The target is a VOC domain-containing protein, or possibly one domain of it.

Target sequence: MITRSEQIFVNLPVKDLQASIAFFTKLGYEFNPKFTDENATQMIIGKNIFAMLLKEDFFQTFHKNELADTTKVREVLITISLKRREAVDELVDLALSIGAETAAEPQEYEYMYSRSFLDLDKHLWEILYFNEDAFE

Starting nanobody, numbered sequentially along the chain: QVQLQESGGGLVQAGGSLRLSCAASGSNLSLYSFGWYRQAPGKQRELVAAINSEGVIYYANSVKGRFTISRDNAANTVYLQMNSLKPEDTAVYYCNVYPRLFGGGYESYWGQGTQVTVSS

Co-folded model of the target and the binder:
């Protein structure tokens, strides 16, 4: 019997915690005040889907490896899905207007639409709409 | 509940040394991570050094080679040996533990702080 996971918490290092909170708040995300202090916060992305934003020095207390330099290397790509095609453009256009950078080119197929951005710390977010009707 | 008490602060001349202690009570602390933070007047509190339960150690660049963190699990105590002190090290030093909680977050427990003053 395989035990299924209940939640995901993606821990992401950030250079300026308050700036990141402001950025994602403007995108419409909420933060759990119980898990917010000067070192870290819990961003609520969706039901059972969370990102923990951690100051870089705090992030480094959990491991011995060097912090990835996102101007030179890509550590991870984070994909989240939305229920409406228009919401993809709404979210990404807003992100770009408030300090995000462009990343990969848009992908458009009959069954999916995606766009992406680099957040303030150059973490790559892909925003996806999946059109299930195209599969029959 | 974790209770933390710092000691060992004081006034010291530049180039001198101090050893800070943080005594912990309230649970088995061998599984916890400890951190030393400092806050100078008008500045944000900053992480200085940390040591986790497996012995992984972090130092801020400003203190590498001068400060040494260690822990004594039998005494439930963590130490910060501060050598070659500079006036810039003047601050209130806080001990911290930060266990992982249910719900994926971290919650910090702080001591009351101990003053370190480094005179030129």
């Amino acid at each position: 019997m395989i035990t299924r996971s209940e939640q995901i918490f993606v821990n992401l290092p950030v250079k300026d915690l308050q700036a990141s909170i402001a950025f994602f708040t403007k995108l419409g995300y909420e933060f759990n005040p119980k898990f917010t202090d000067e070192n870290a916060t819990q961003m609520i992305i969706g039901k059972n889907i969370f990102a923990m934003l951690l100051k870089e020095d705090f992030f480094q207390t959990f491991h011995k490896n060097e912090l990835a330099d996102t101007t030179k290397v890509r550590e991870v790509l984070i994909t989240i899905s939305l229920k409406r095609r228009e919401a993809v453009d709404e979210l990404v256009d807003l992100a770009l207007s408030i300090g995000a950078e462009t990343a990969a080119e848009p992908q458009e197929y009959e069954y999916m639409y995606s766009r992406s951005f680099l957040d303030l710390d150059k973490h790559l977010w892909e925003i996806l709409y999946f059109n299930e009707d195209a599969f029959e | 509940q974790v209770q933390l008490q710092e000691s060992g602060g004081g006034l010291v001349q530049a180039g001198g040394s101090l050893r800070l202690s943080c005594a912990a009570s309230g649970s088995n602390l061998s599984l916890y991570s400890f951190g030393w933070y400092r806050q100078a007047p008008g500045k944000q509190r900053e992480l200085v050094a940390a040591i986790n339960s497996e012995g992984v150690i972090y130092y801020a660049n400003s203190v590498k080679g001068r400060f040494t963190i260690s822990r004594d699990n039998a005494a439930n105590t963590v130490y910060l040996q501060m050598n070659s002190l500079k006036p810039e090290d003047t601050a209130v030093y806080y001990c911290n533990v930060y266990p992982r909680l249910f719900g994926g977050g971290y919650e910090s427990y702080w001591g009351q702080g101990t003053q370190v003053t480094v005179s030129s």

All structures and binding effects here come from computer modelling, not from measurement.

The first trial makes N52→D + Y58→Q in CDR2 of the starting binder, which serves as the template, the best design so far. Binder N52 only grazes target T61, while Y58 lies against target D57, Q60 and T61. The pair is predicted to make binding weaker, and the model cannot place the variant reliably. Losing a broad ring from this target helix may be the cost, although the added negative charge could also contribute.

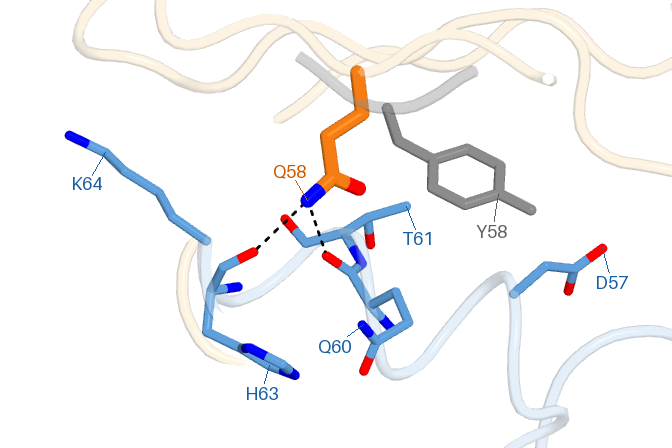
Y58→Q beside target D57, Q60 and T61, with the old side chain gray, the new one orange and the target's residues blue. Throughout, dashed lines are the polar contacts of just the one model drawn; only those that persist from model to model count as bonds in the text.

The next trial is A50→S + Y106→F. Binder A50, in CDR2, rests on target T61, and Y106, in CDR3, on target F58. The sequence containing both is predicted to bind more loosely, with no dependable pose. A polar hydroxyl at position 50 may be poorly accommodated, but this pair alone cannot separate the two effects.

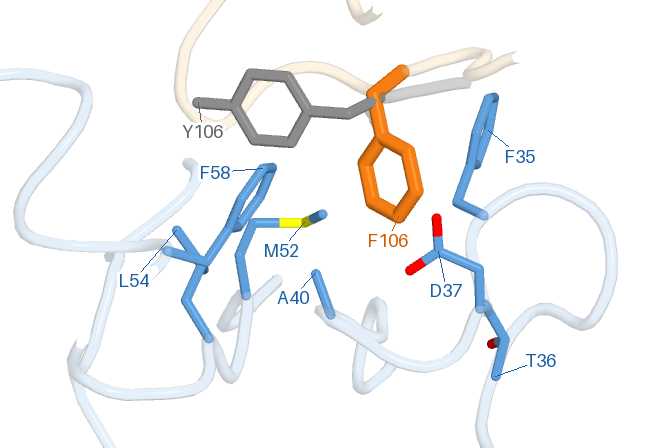
Y106→F with target F35, A40, M52, L54 and F58.

L101→V + G103→V changes CDR3, where L101 touches target F35 and the backbone of G103 hydrogen-bonds to target Q42. Predicted affinity is preserved, and the template stays. V103 keeps the hydrogen bond and reaches target F9, but V101 finds no lasting partner. Binder F102 settles onto target A40, L54 and F58, while Y106 leaves F58. The loop seems to exchange one set of hydrophobic contacts for another.

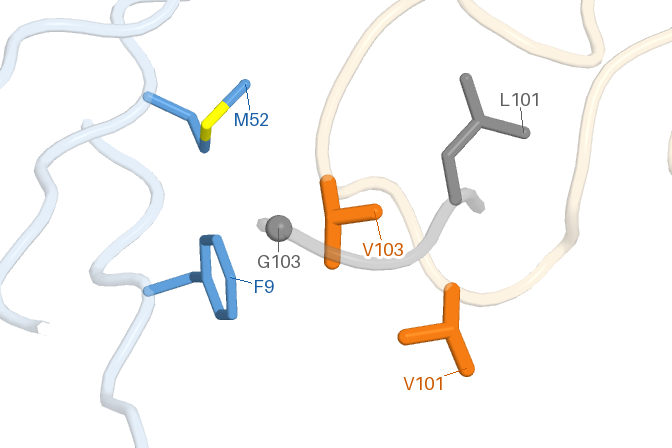
G103→V + L101→V near target F9 and M52, with the old binder laid onto the new pose.

In Y98→R + L101→H, both sites are again in CDR3. Binder Y98 packs against target F58 and F62 and hydrogen-bonds to T61, and L101 meets target F35. Carrying these mutations, the modelled complex appears less stable than the template, and its arrangement is uncertain. A flexible, charged arginine is probably a poor substitute for a ring against two phenylalanines, though the histidine may share the blame.

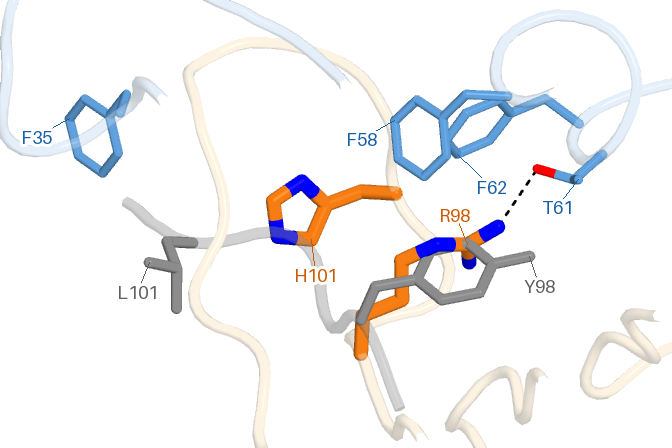
Y98→R + L101→H with target F35, F58, T61 and F62.

F102→Y + Y106→F adds a hydroxyl to one CDR3 ring and removes it from another. Binder F102 skims target F35, and Y106 leans on target F58. The swap makes predicted binding essentially no different and is not kept. Y102 holds no consistent contact, while F106 shifts to target A40 and M52. Phenylalanine thus seems acceptable at 106, which points suspicion toward A50→S in the earlier pairing.

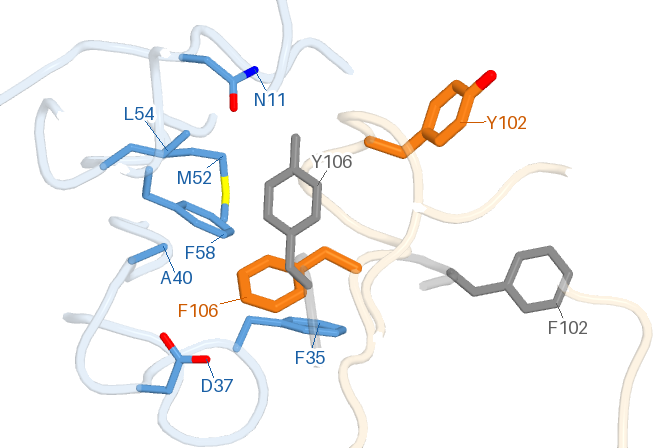
Y106→F + F102→Y with target F35, A40, M52, L54 and F58.

L101→H + Y106→F alters the binder residues that touch target F35 and F58, respectively. This sequence is expected to bind about as tightly as the template, which remains in place. H101 just brushes target F62, and F106 moves to target F35 and D37. Binder F102 picks up target A40, M52 and L54, while G103 loses its hydrogen bond to target Q42. The gains and losses may cancel. Since histidine is tolerated here, Y98→R looks the likelier cause of the earlier decline.

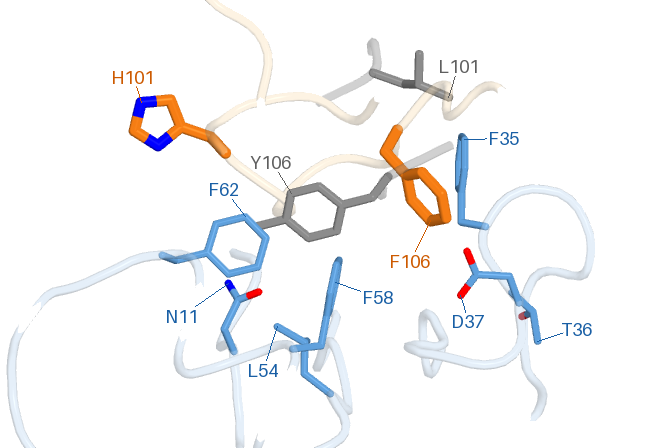
Y106→F + L101→H with target F35, D37, F58 and F62.

V56→I + P99→G pairs a CDR2 site that touches target K64 with a CDR3 site that has no regular target contact. Where these mutations are made, predicted affinity climbs, and the variant becomes the template. I56 still lies against K64, and G99 still has no steady partner. The new contacts belong to binder Y106, which hydrogen-bonds to target N11 and packs against M52 and L54. Replacing rigid proline with glycine may let the loop seat that ring better, but the larger isoleucine could also help.

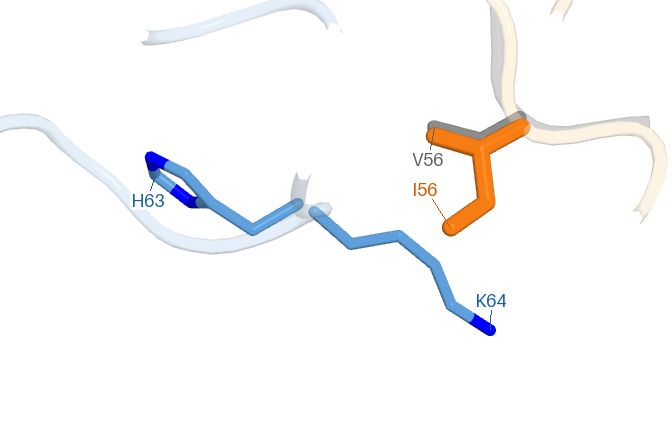
V56→I beside target H63 and K64.

Y98→G + Y106→L removes two rings from CDR3. Binder Y98 engages target F58, T61 and F62, while Y106 now covers target M52, L54, F58 and F62 and bonds to N11. The modelled complex appears far less stable than the template, and no trustworthy pose emerges. Glycine has no side chain and leucine lacks a flat face, so much of the target's hydrophobic patch is presumably left uncovered.

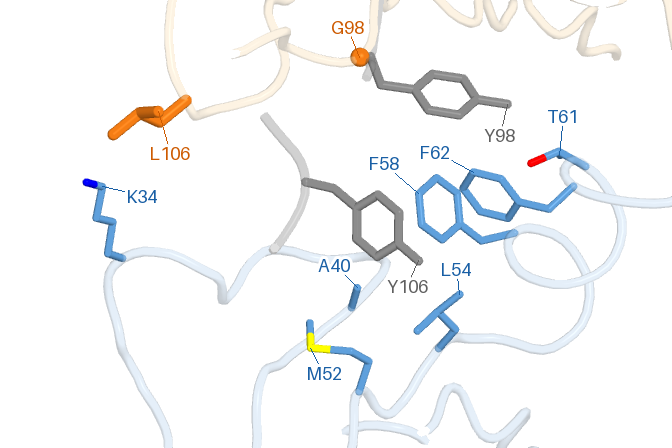
Y106→L + Y98→G near target M52, L54, F58, T61 and F62, with the variant laid onto the earlier design's pose.

Y58→R + Y98→F changes the binder tyrosine on target D57, Q60 and T61, together with the one on target F58, T61 and F62. The pair makes predicted binding much weaker, leaving the binder's position unresolved. Arginine could in principle pair with target D57, but nothing suggests that it compensates for the ring. Phenylalanine at 98 also lacks the hydroxyl that can bond to target T61.

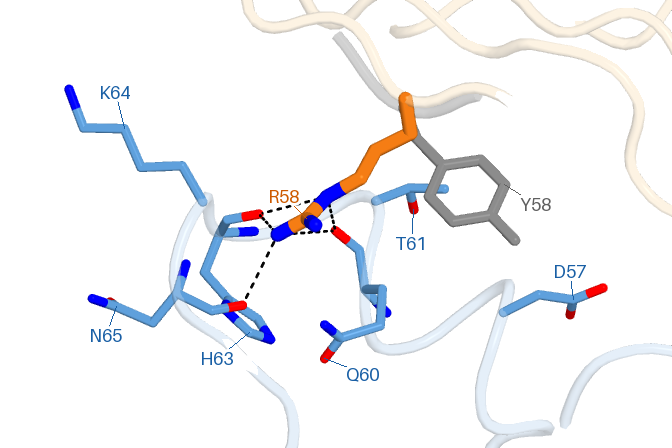
Y58→R with target D57, Q60, T61 and K64.

Y58→G + Y98→F revisits the same tyrosines, which both contact target T61. This sequence is predicted to bind far more loosely, again without a reliable pose. Glycine removes all side-chain packing at 58. Because this trial and the previous one share Y98→F, they cannot tell us whether the ring at 58, the hydroxyl at 98 or both are needed.

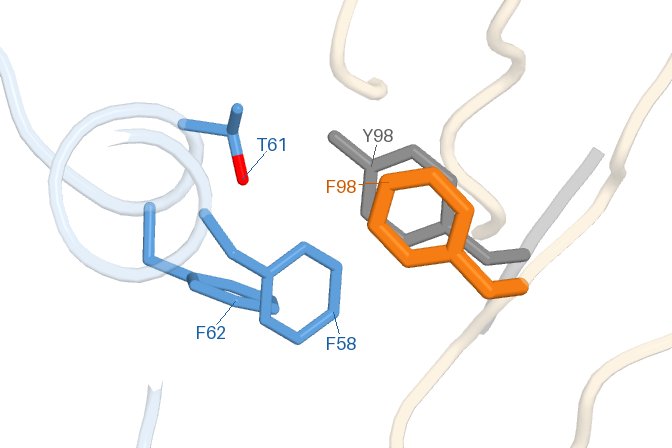
Y98→F with target F58, T61 and F62.

Y98→K + Y106→F modifies the two binder rings that share target F58 and F62. Here predicted affinity slips sharply, and the model settles on no clear placement. Phenylalanine at 106 was tolerated on the earlier template, so lysine is the stronger suspect. Like arginine, it would bring a charge to a largely nonpolar surface.

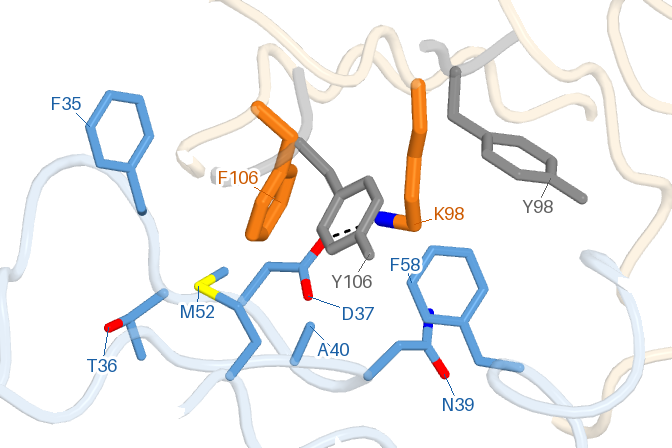
Y106→F + Y98→K with target F35, A40, M52 and F58.

A50→Q + G105→F enlarges two small binder residues. A50 sits against target T61, and G105, in CDR3, lightly touches target F35, Q42 and M52. The computed complex appears much less stable than the template and has no well-defined pose. Either site may lack room for a large side chain, and the loop may need glycine's backbone freedom at 105.

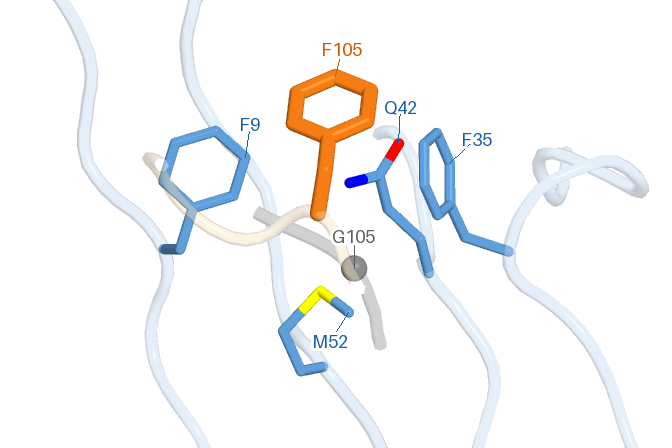
G105→F with target F9, F35, Q42 and M52.

In L101→V + Y106→F, the binder's leucine starts on target F35, and its tyrosine on target M52, L54, F58 and F62, with a hydrogen bond to N11. The pair makes predicted binding stronger and is carried into the template. V101 stays on F35. F106 keeps the ring's hydrophobic partners and adds target A40, while binder R100 takes over the bond to N11. A fully nonpolar ring may suit the patch once another residue satisfies that polar group. Neither mutation brought a gain in its earlier pairings, so the benefit probably depends on their combination or on the updated template.

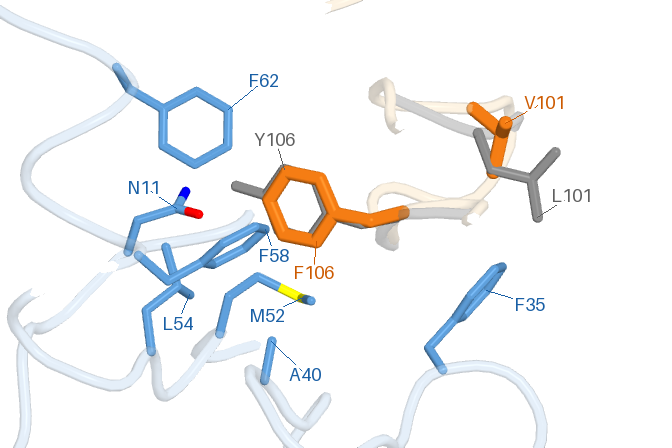
Y106→F + L101→V with target N11, F35, A40, M52, L54, F58 and F62.

N28→D + L31→S moves to CDR1, where neither residue has a persistent target contact. The sequence is predicted to bind with much the same tightness, and the mutations are not kept. D28 and S31 also stay clear of the target, which likely explains why an added charge and a lost hydrophobic side chain matter so little.

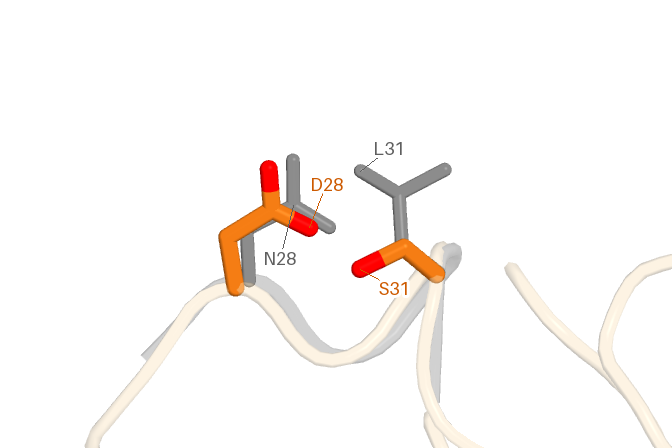
N28→D + L31→S, with no target residue close enough to be drawn.

Y98→N + G103→W replaces the binder ring on target F58, T61 and F62 and the glycine whose backbone bonds to target Q42. Predicted affinity falls steeply, and no convincing pose is found. Asparagine can form hydrogen bonds but is probably too short and polar to stand in for tyrosine. Tryptophan may also crowd a site that earlier accepted valine.

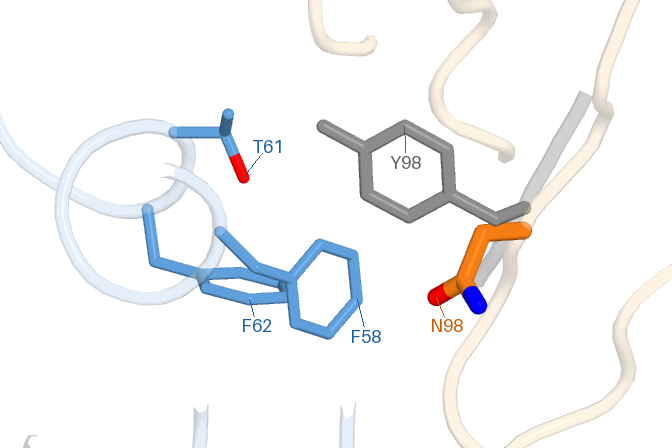
Y98→N with target F58, T61 and F62.

G105→N + F106→P changes adjacent binder residues. G105 grazes target F35, Q42 and M52, and F106 spans target A40, M52, L54, F58 and F62. The modelled complex appears far less stable than the template. N105 touches target F58 and P106 touches F35, but binder R100 loses target N11 and V101 loses F35. Removing the ring while restricting the backbone seems to disturb the surrounding loop as well.

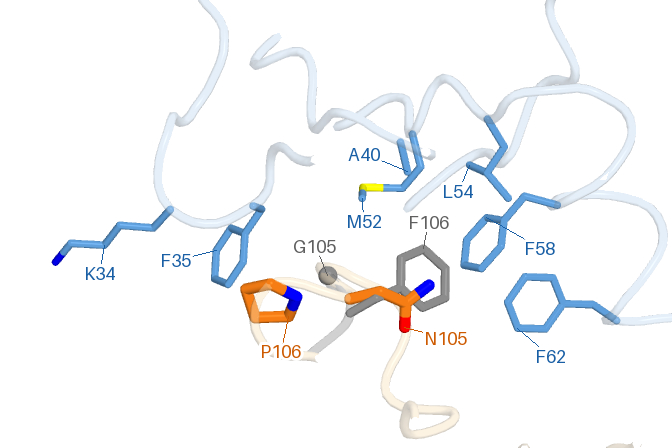
F106→P + G105→N with target F35, A40, M52, L54, F58 and F62.

N52→Q + F106→L lengthens a binder residue that barely reaches target T61 and replaces the ring on the hydrophobic patch. These mutations make predicted binding much weaker. Q52 hydrogen-bonds to the backbone of target T61 and packs against T61 and F62, and binder Y37 gains packing on target N39. L106, however, retains only target F58 and F62. Losing target A40, M52 and L54 probably outweighs the additions, which suggests that 106 needs an aromatic shape as well as hydrophobicity.

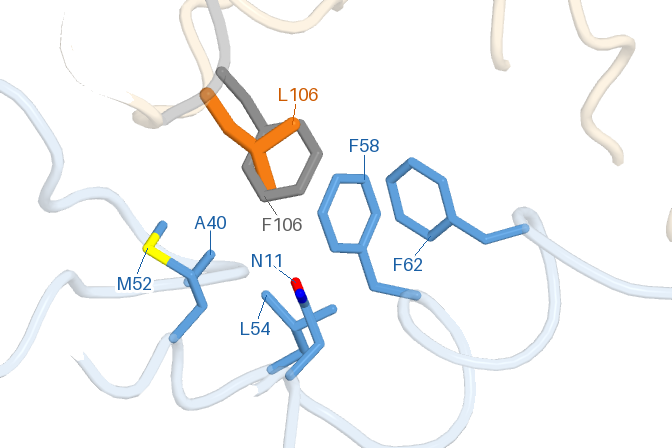
F106→L with target A40, M52, L54, F58 and F62.

Y58→Q + G104→L alters the binder tyrosine on target D57, Q60 and T61 and a CDR3 glycine that skims target F9, Q42 and M52. The sequence is predicted to bind far more loosely, with no secure placement. Both variants containing Y58→Q fare poorly, consistent with a need for the ring, though leucine may also obstruct the loop.

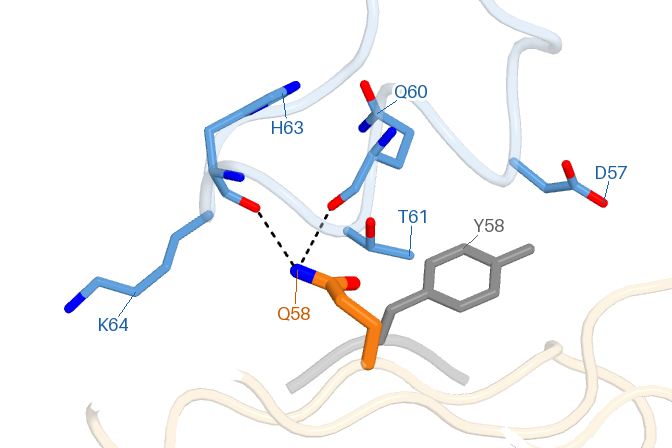
Y58→Q with target D57, Q60, T61 and K64.

The best design overall carries V56→I + P99→G + L101→V + Y106→F. It is predicted to bind far better than the starting nanobody, although confidence in its modelled interface is only moderate.

Final sequence: QVQLQESGGGLVQAGGSLRLSCAASGSNLSLYSFGWYRQAPGKQRELVAAINSEGIIYYANSVKGRFTISRDNAANTVYLQMNSLKPEDTAVYYCNVYGRVFGGGFESYWGQGTQVTVSS

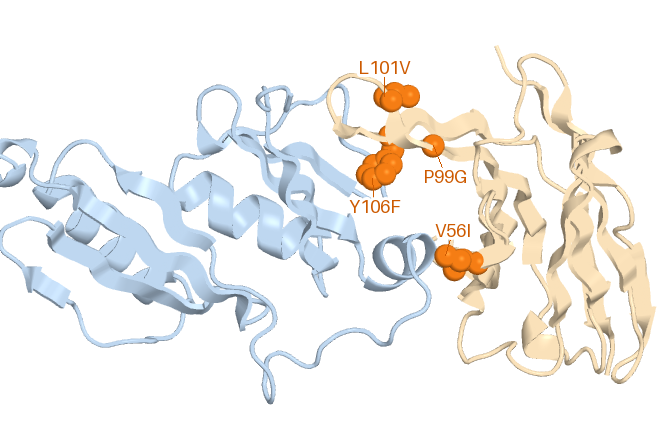
The whole final complex, with the target pale blue, the binder pale orange and the side chains that differ from the start as orange spheres.

The predictions favor aromatic side chains at three binder positions. Tyrosine at 58 lies along target D57, Q60 and T61. Tyrosine at 98 covers target F58 and F62 and bonds to T61. Phenylalanine at 106 covers target A40, M52, L54, F58 and F62. Every variant that changes 58 or 98, or removes the ring at 106, is predicted to bind less well, though each also carries a second mutation.

Around these rings, the favored design has small A50 against target T61, nonpolar I56 against target H63 and K64, and V101 against target F35, with glycine at 99 possibly helping the loop fit. Binder R100 and the G103 backbone hydrogen-bond to target N11 and Q42, respectively. The framework, never varied here, contributes Y37 bonding to target N39, R45 forming a salt bridge with target E38, and L47 resting on target D57.

The predictions argue against charged or small residues at 58 and 98, against leucine or proline at 106 and, more tentatively, against enlarging A50, G104 or G105. They favor a binder that covers the target's hydrophobic patch with rings and satisfies the polar groups around it.